# Design review: a minibinder for an ADF-H domain-containing protein

The target is an ADF-H domain-containing protein from Bacillariophycidae.

Target sequence: MSNVPIIAGTLQTDPRSGGQTKKSGVNPLPDISETWEKIRDNNNNEVDWLIAGYIGGSKTDIGVIKKGTGGLEAAAKELPDGEPIFGGCRLNKKGRFVKFYYCSENTSGMKKGRAAMHKNGVLNVMEGCDGEVKILPDMTEDDIEKIY

Starting binder sequence: SRRIRRAGLRLIRYFRRELRKLKKAGASAKVLKKFLKKVVSAQRKFVKKHGIEVDDDLLAAFAAADDDDDDDDSPEFLQNMTSFALDQFELNI

Predicted starting complex, target first:
């Protein structure tokens, strides 16, 4: 279960955010927050979702691996098999921001456990979300309409 | 129920004490991984015995962990993972 509050997350002070990241050992790379700033900008039409994951065989470094437009349905089509991912999306029709976490059934046990432990540290980088949603590869527009 | 929750908390406290002993002893990654599997197995038995509905992903993941697939996991990482597993179990009961 995520430790993210039910309401939209607020930015923790840098010492507390750094403390949570260092406690778990996870290192979210700057490209996550840089991309998220673009997604948060409602005037930006170049990106409305990102997917982040473990980079270069690292067990601790998390960076952006995919990004694009088309909302949560488009992001869902890009979910990888066998690798845990973390992400966020602007819901343009609802004026909301959501974050998500996904592991396919084919993901190994230690990868799942590691990602579960890292989850809050990574997802907290995507500030100002209205909540966490469950993303699935076969999500449809109808499924998305039921969110919030 | 209150009785089930108290039994679960006793189990959690026992494992936290044993984890502290292993930390003080400088237990190896191999020993700590075996302990993590023991903790998860006990948690799975407890939830099954008492009909507790849990998000299965974490418990199943640790139960399925292969001894081979985490060659460079440090003792510190495994200590943190075990503590995380116990914290999550406490939230579920």
């Amino acid at each position: 279960m995520s430790n993210v509050p039910i309401i939209a997350g607020t930015l923790q002070t840098d010492p507390r955010s750094g403390g949570q990241t260092k406690k778990s050992g996870v290192n979210p790379l700057p490209d996550i927050s840089e991309t998220w700033e673009k997604i948060r900008d409602n005037n930006n039409n170049e990106v409305d979702w990102l997917i982040a994951g473990y980079i270069g065989g690292s067990k601790t470094d998390i960076g952006v691996i995919k990004k694009g437009t088309g909302g949560l349905e488009a992001a869902a089509k890009e979910l990888p098999d066998g690798e845990p991912i973390f992400g966020g999306c602007r819901l343009n029709k609802k004026g909301r921001f959501v974050k998500f976490y996904y592991c396919s059934e084919n993901t190994s046990g230690m990868k799942k456990g590691r990602a579960a432990m890292h989850k809050n540290g990574v997802l907290n980088v995507m500030e100002g979300c209205d909540g966490e949603v469950k993303i699935l590869p076969d999500m449809t527009e109808d499924d998305i309409e039921k969110i919030y | 129920s209150r009785r089930i929750r108290r039994a679960g908390l006793r189990l959690i406290r026992y494992f936290r004490r044993e984890l502290r002993k292993l930390k003080k002893a400088g237990a190896s990654a191999k020993v700590l991984k075996k302990f993590l599997k023991k903790v998860v197995s006990a948690q799975r038995k407890f939830v099954k015995k008492h009909g507790i509905e849990v998000d299965d992903d974490l418990l199943a993941a640790f139960a399925a962990a292969d001894d081979d697939d985490d060659d460079d996991d440090s003792p510190e990482f495994l200590q943190n993972m075990t503590s995380f597993a116990l914290d999550q179990f406490e939230l579920n009961i």

All structures and binding effects described here are computed predictions, not measurements.

## G26Q + D73Q

Both substitutions fall in binder loops. Gly26 has no steady contact with the target, while Asp73 forms salt bridges with target Lys59 and Arg114. Honestly, the G26Q + D73Q mutant looks like a wash in predicted binding, and the starting design remains the baseline.

The pose shifts, with Gln26 making no lasting contact and Gln73 only grazing target Met110. The salt bridges from position 73 appear dispensable here, perhaps because the binder has other aspartates nearby.

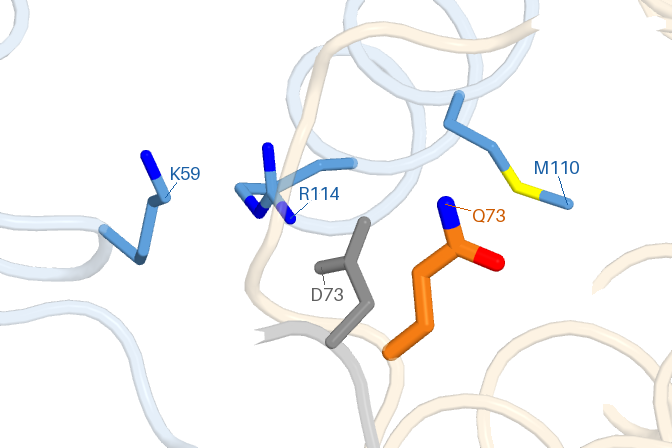
D73Q with the old side chain in gray, the new one in orange, and target Lys59, Met110 and Arg114 in blue. These views use one predicted model apiece and draw its polar contacts as dashes; the text goes by what most predictions agree on, which may be fewer bonds.

## F77E + M81L

In binder helix 5, Phe77 rests against target Arg114 and Met117, and Met81 against target Met110, Gly113 and Arg114. As for F77E + M81L on this binder, it is predicted to bind much like the baseline and is not carried forward.

In a shifted pose, Glu77 pairs with target Lys59 and Arg114, while Leu81 meets target Met117. New charge pairing may offset the lost aromatic packing, though the two substitutions cannot be judged separately.

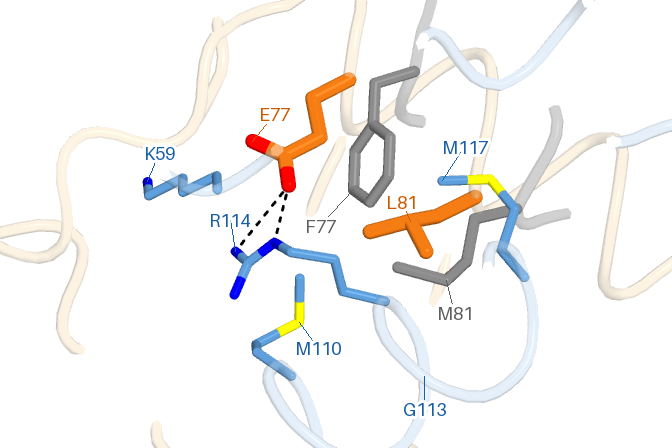
F77E + M81L with target Lys59, Met110, Gly113, Arg114 and Met117.

## D70E

Asp70, in binder helix 4, only brushes target Lys59. Were the binder to take on D70E, the expected result would be essentially no change in binding, so the baseline stands.

The pose shifts and Glu70 finds no steady partner. The acid at this position probably contributes little at either length.

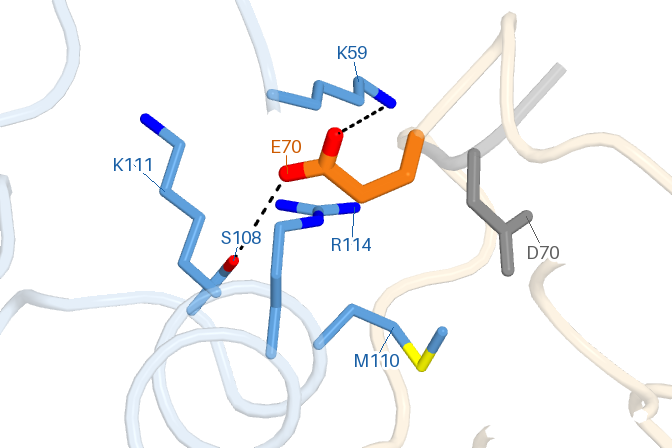
D70E with target Lys59, Ser108, Met110, Lys111 and Arg114.

## R20K

Arg20 sits in binder helix 1 and has no lasting contact with the target. For the R20K variant, the predicted strength of binding persists, and the baseline keeps its arginine.

Lys20 is equally uninvolved, although the pose shifts. A neutral result is plausible for a substitution that preserves charge outside the interface.

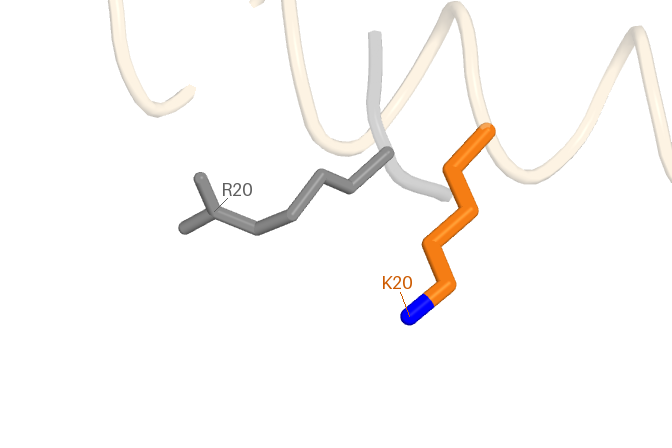
R20K, with no target residue near enough to draw.

## L78F + N80F + F84N

All three positions lie in binder helix 5. Leu78 grazes target Met110, Asn80 lightly touches target Lys23 and Met117, and Phe84 lies against target Ala116 and Met117. Honestly, this mutant looks like a large step backward in predicted binding, and it is dropped.

The candidate cannot be placed reliably on the target, so its contacts are unknown. A polar asparagine may suit the nonpolar patch poorly, or the added rings may crowd the interface.

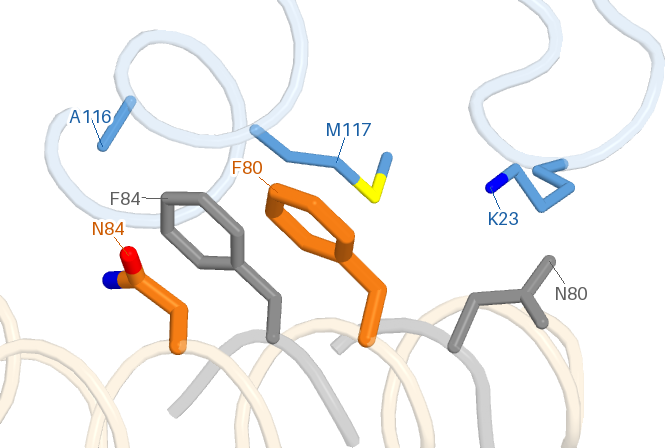
N80F and F84N with target Lys23, Ala116 and Met117.

## D70L + D73T + F84V

Binder Asp70 brushes target Lys59, Asp73 pairs with target Lys59 and Arg114, and Phe84 covers target Ala116 and Met117. With D70L + D73T + F84V, this binder is predicted to hold the target more tightly, and it becomes the baseline.

Leu70 has no steady contact, Thr73 grazes target Met110, and Val84 meets target Ser24 and Met117. As the pose shifts, binder Leu58 gains packing with target Lys119, binder Phe62 reaches target Ala116, and binder Gln88 hydrogen bonds to target Asn120. Binder Phe77 leaves target Arg114. The gain may come from this broader reseating, and no single substitution can claim it.

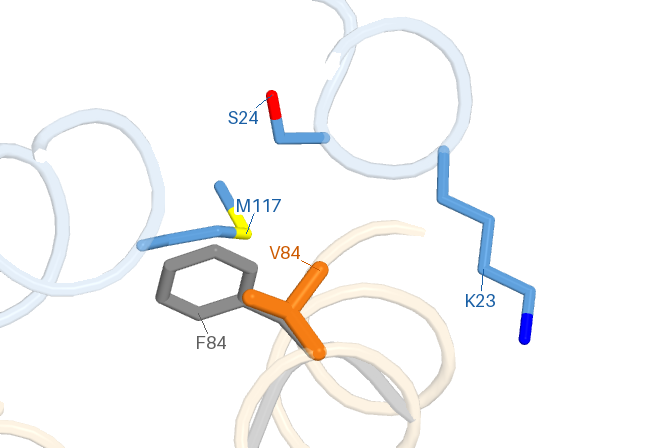
F84V with target Lys23, Ser24 and Met117, the old binder overlaid on the new pose.

## F62N + D66L + D87H

In binder helix 3, Phe62 lies against target Ala116 and Met117, while Asp66 has no steady partner. Asp87, in helix 5, touches target Gln20 and forms a salt bridge with target Lys23. Were the binder to take on these substitutions, the predicted result would be a severe loss of binding, so none is kept.

No dependable pose emerges. Removing both an aromatic contact and a charge pair could account for the loss.

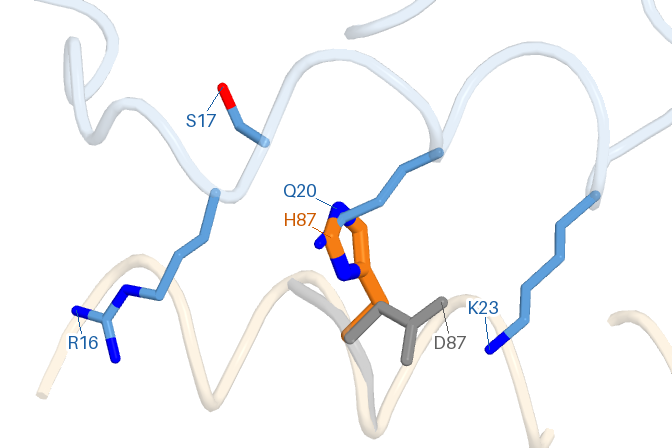
D87H overlaid on the earlier pose, with target Arg16, Ser17, Gln20 and Lys23.

## T73Q

Binder Thr73, in the loop after helix 4, makes only glancing contact with target Met110. For the T73Q variant, the computed strength of binding shrinks sharply, and threonine stays.

The candidate's placement is uncertain, and so slight an original contact does not explain the loss. Glutamine is tolerated in G26Q + D73Q, which suggests that its effect depends on the surrounding sequence.

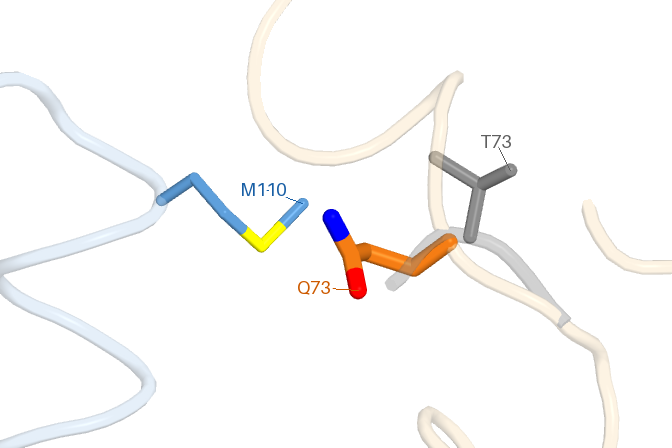
T73Q overlaid on the earlier pose, with target Met110.

## D71Y

Asp71, in binder helix 4, forms a salt bridge with target Lys59. Frankly, the D71Y mutant looks like a major step backward in predicted binding, and the baseline holds.

No trustworthy bound arrangement is found. Tyrosine removes the negative charge and adds a large ring, so lost attraction to the lysine, crowding or both may be responsible.

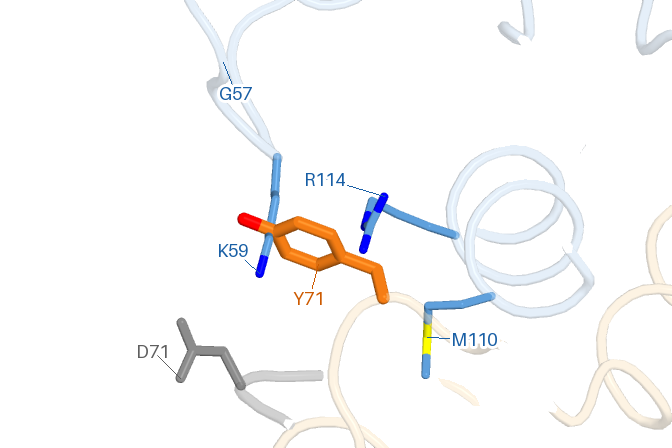
D71Y overlaid on the earlier pose, with target Gly57, Lys59, Met110 and Arg114.

## D69W + D72Y

Binder Asp69 and Asp72, also in helix 4, each pair with target Lys59 and touch target Met110. Asp72 additionally bridges to target Arg114. As for D69W + D72Y, the binder is expected to hold the target far more loosely, and both aspartates stay.

The new contacts cannot be assigned with confidence. As with D71Y, aromatic bulk seems a poor replacement for acids facing this basic patch.

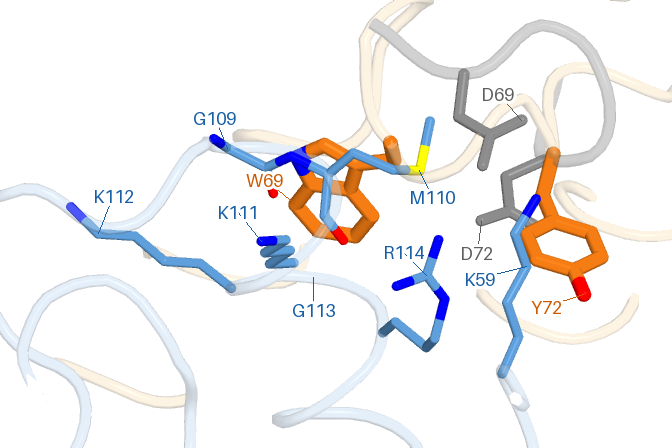
D69W + D72Y overlaid on the earlier pose, with target Lys59 and Gly109 through Arg114.

## F62W + A65N + L91N

In binder helix 3, Phe62 contacts target Ala116 and Met117, and Ala65 contacts target Met110. Leu91, in helix 5, rests on target Ser17. Were the binder to take on all three substitutions, the modelled result would be a large loss of binding, so they are set aside.

The binder adopts a different pose in which none of the new residues steadily touches the target. A larger ring and two polar amides may disrupt the earlier packing, but their shares are unclear.

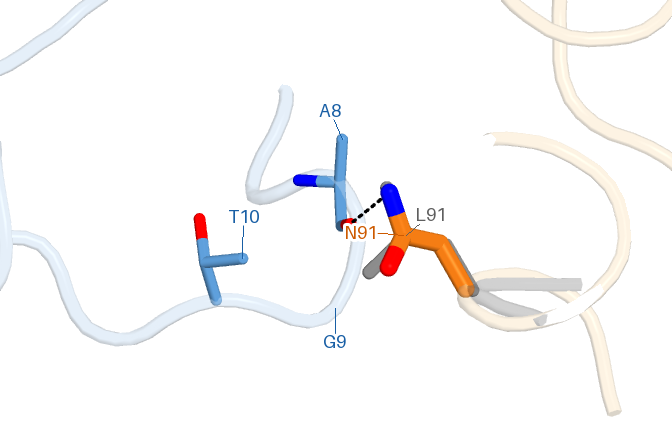
L91N with target Ala8, Gly9 and Thr10, the old binder overlaid on the new pose.

## N80W

Asn80, in binder helix 5, just reaches target Lys23 and Met117. For the N80W variant, predicted binding strength falls steeply, and asparagine is retained.

The candidate has no reliable docking position. A light contact need not mean spare room, and tryptophan may simply be too large. The earlier candidate containing N80F fits that reading.

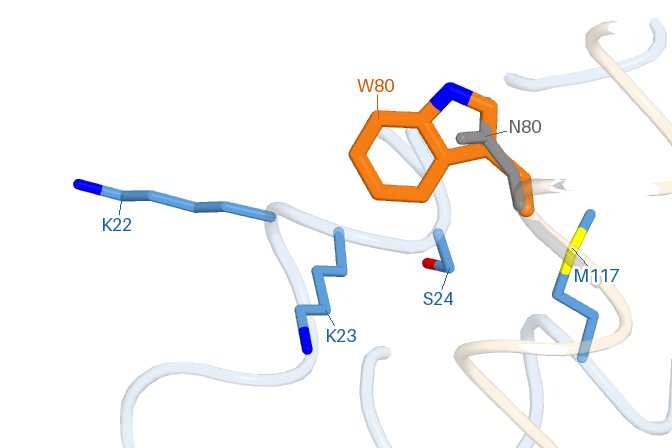
N80W overlaid on the earlier pose, with target Lys22, Lys23, Ser24 and Met117.

## F62W + D72P + F77E

Binder Phe62 touches target Ala116 and Met117, and Phe77 touches target Met110 and Met117. Binder Asp72 bridges to target Lys59 and Arg114 while contacting Met110. Honestly, this mutant looks like a long step backward in predicted binding, and it is discarded.

Its pose is unresolved. Proline removes a charge and may distort helix 4, while both phenylalanine contacts are altered at once. F77E also appears in an earlier neutral candidate, so it is not necessarily the cause.

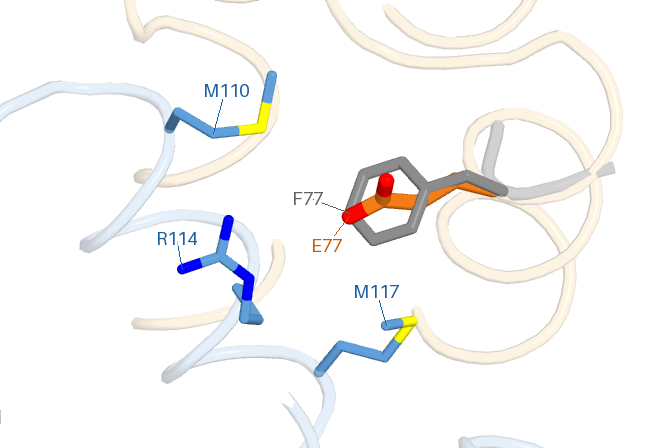
F77E overlaid on the earlier pose, with target Met110, Arg114 and Met117.

## I93L

Ile93, the binder's C-terminal residue, has no steady target contact. With I93L, this binder is predicted to bind more tightly, and the candidate becomes the baseline.

Leu93 makes no lasting contact either. Elsewhere, binder Thr73 settles against target Met110, and binder Asp72 loses its salt bridge to target Lys59. Any effect is presumably indirect, and the contacts do not clearly explain it.

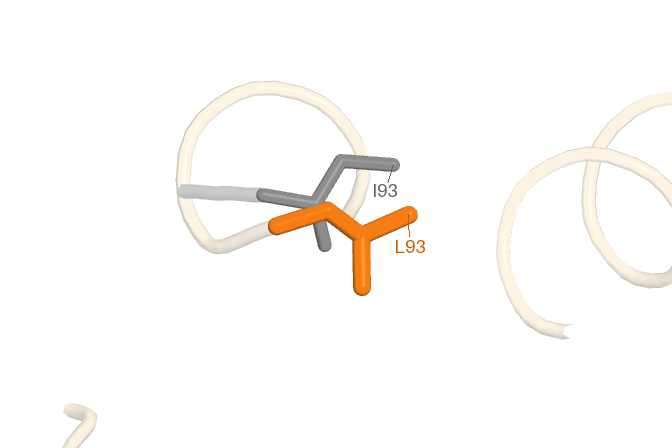
I93L, with no target residue near enough to draw.

## L70E + V84F

Binder Leu70 now grazes target Met110, and Val84 sits against target Lys23 and Met117. Were the binder to take on L70E + V84F, the predicted result would be a heavy loss of binding, so the baseline is unchanged.

The pose is different. Phe84 contacts target Ala116 and Met117, as in the starting design, but Glu70 has no steady partner. A charge may be unwelcome beside the methionine, or the ring may fit poorly with the rest of this sequence.

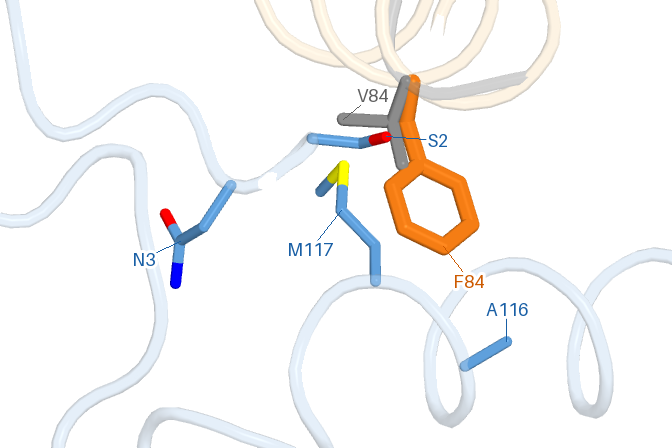
V84F with target Ser2, Asn3, Ala116 and Met117, the old binder overlaid on the new pose.

## T73Q with Leu93 in place

In this baseline, binder Thr73 rests against target Met110. For the T73Q variant, the expected strength of binding again shrinks greatly, and the candidate is not adopted.

No credible pose is obtained. With Val84 in the binder, compact threonine may fit the loop's position better than a longer, more flexible amide.

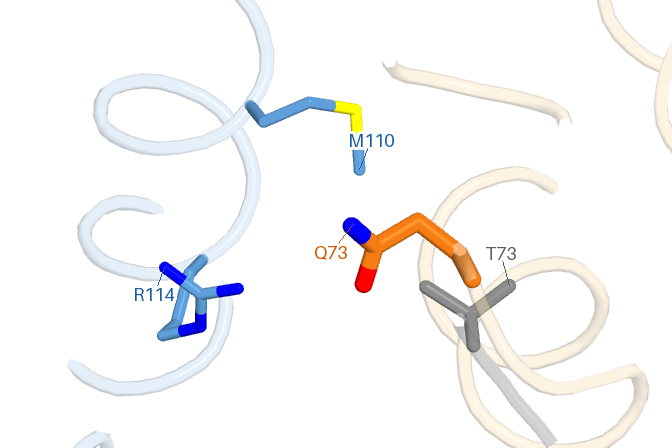
T73Q with target Met110 and Arg114.

## T73Q + V84F

This candidate replaces binder Thr73, which contacts target Met110, together with Val84, which contacts target Lys23 and Met117. Honestly, the T73Q + V84F mutant looks like an improvement in predicted binding, and it becomes the baseline.

Gln73 keeps the contact with target Met110 and hydrogen bonds to target Arg114, while Phe84 covers target Ala116 and Met117. The pose shifts along helix 3: binder Asp57 gains a salt bridge to target Lys119, Ala60 meets target Lys112, and Ala63 meets target Gly109. Binder Leu58 leaves target Ala116 and Lys119, and binder Ala61 leaves target Lys112.

Since T73Q alone is strongly unfavorable on the same baseline, the positions appear coupled. The ring may seat the binder so that glutamine can reach the arginine. V84F is not tested alone.

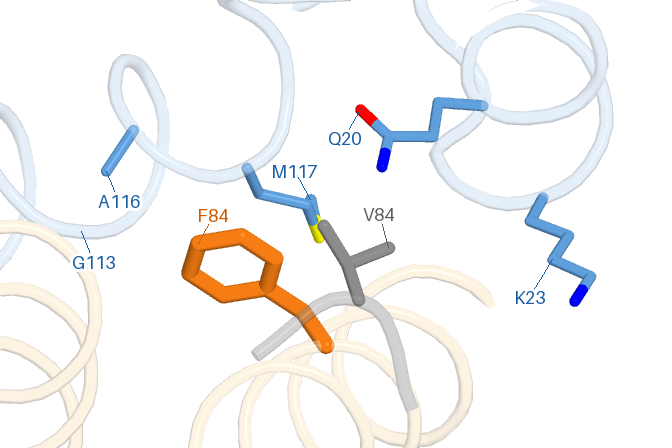
V84F with target Gln20, Lys23, Gly113, Ala116 and Met117.

## A60I

Ala60, in binder helix 3, lies against target Lys112. As for A60I, the binder is predicted to hold the target much more loosely, and alanine stays.

Ile60 touches both target Lys112 and Ala116, but binder Ala63 loses target Gly109. Binder Ala64 also loses its backbone hydrogen bond to that glycine and its packing with target Met110. The branched side chain probably props the helix away from the surface.

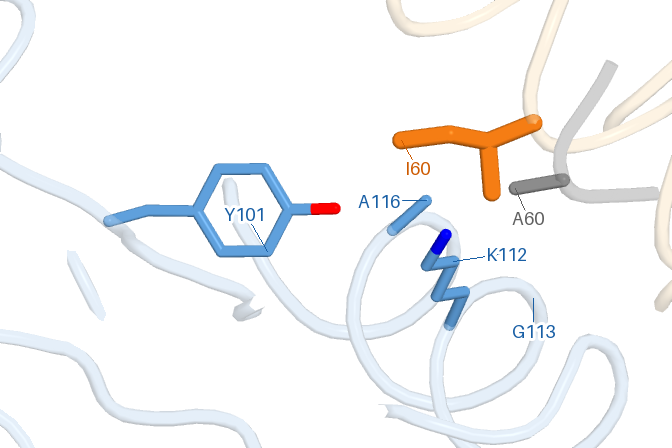
A60I with target Tyr101, Lys112, Gly113 and Ala116.

## The resulting design: D70L + D73Q + I93L

The best design overall is the T73Q + V84F candidate, predicted to bind far better than the starting binder and with a confidently modelled interface. Because Phe84 is restored, its net substitutions are D70L + D73Q + I93L.

Final sequence: SRRIRRAGLRLIRYFRRELRKLKKAGASAKVLKKFLKKVVSAQRKFVKKHGIEVDDDLLAAFAAADDDDLDDQSPEFLQNMTSFALDQFELNL

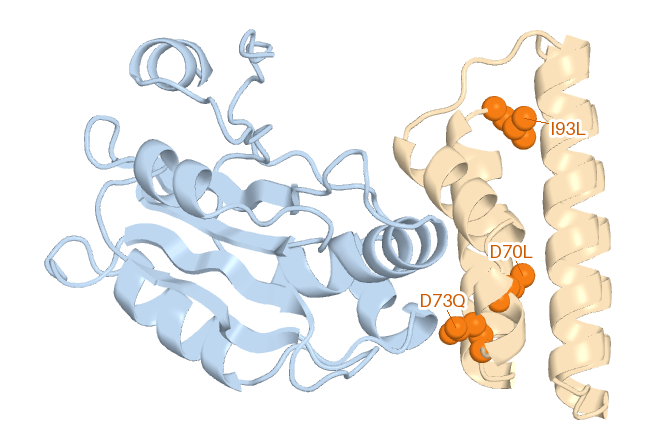
The final complex, with the target pale blue, the binder pale orange, and side chains that differ from the start as orange spheres.

## What this target wants

The predictions favor nonpolar coverage of the target helix bearing Met110, Gly113, Ala116 and Met117. Binder Phe77, Met81 and Phe84 supply much of it, with Leu70 adding contact at target Met110. Farther along, binder Leu91 rests on target Arg16.

Where the chains approach closely, small side chains are favored. Binder Ala60, Ala63 and Ala64 lie along target Gly109, Met110 and Lys112. Modest polar residues engage the target backbone: binder Asp67 hydrogen bonds to target Gly109 and Met110, and binder Asn80 to target Lys23 and Ser24.

Near the target's basic residues, the predictions favor keeping binder Asp69, Asp71 and Asp72, along with Asp57 opposite target Lys119. Positions 70 and 73 need no charge, and Gln73, which reaches target Arg114, is favored in combination with Phe84.

They disfavor Gln73 paired with Val84, added bulk at binder positions 60 and 80, and aromatics in place of the helix 4 aspartates that pair with target Lys59. Because the modelled pose moves readily, a substitution's effect on one baseline may not carry over to another.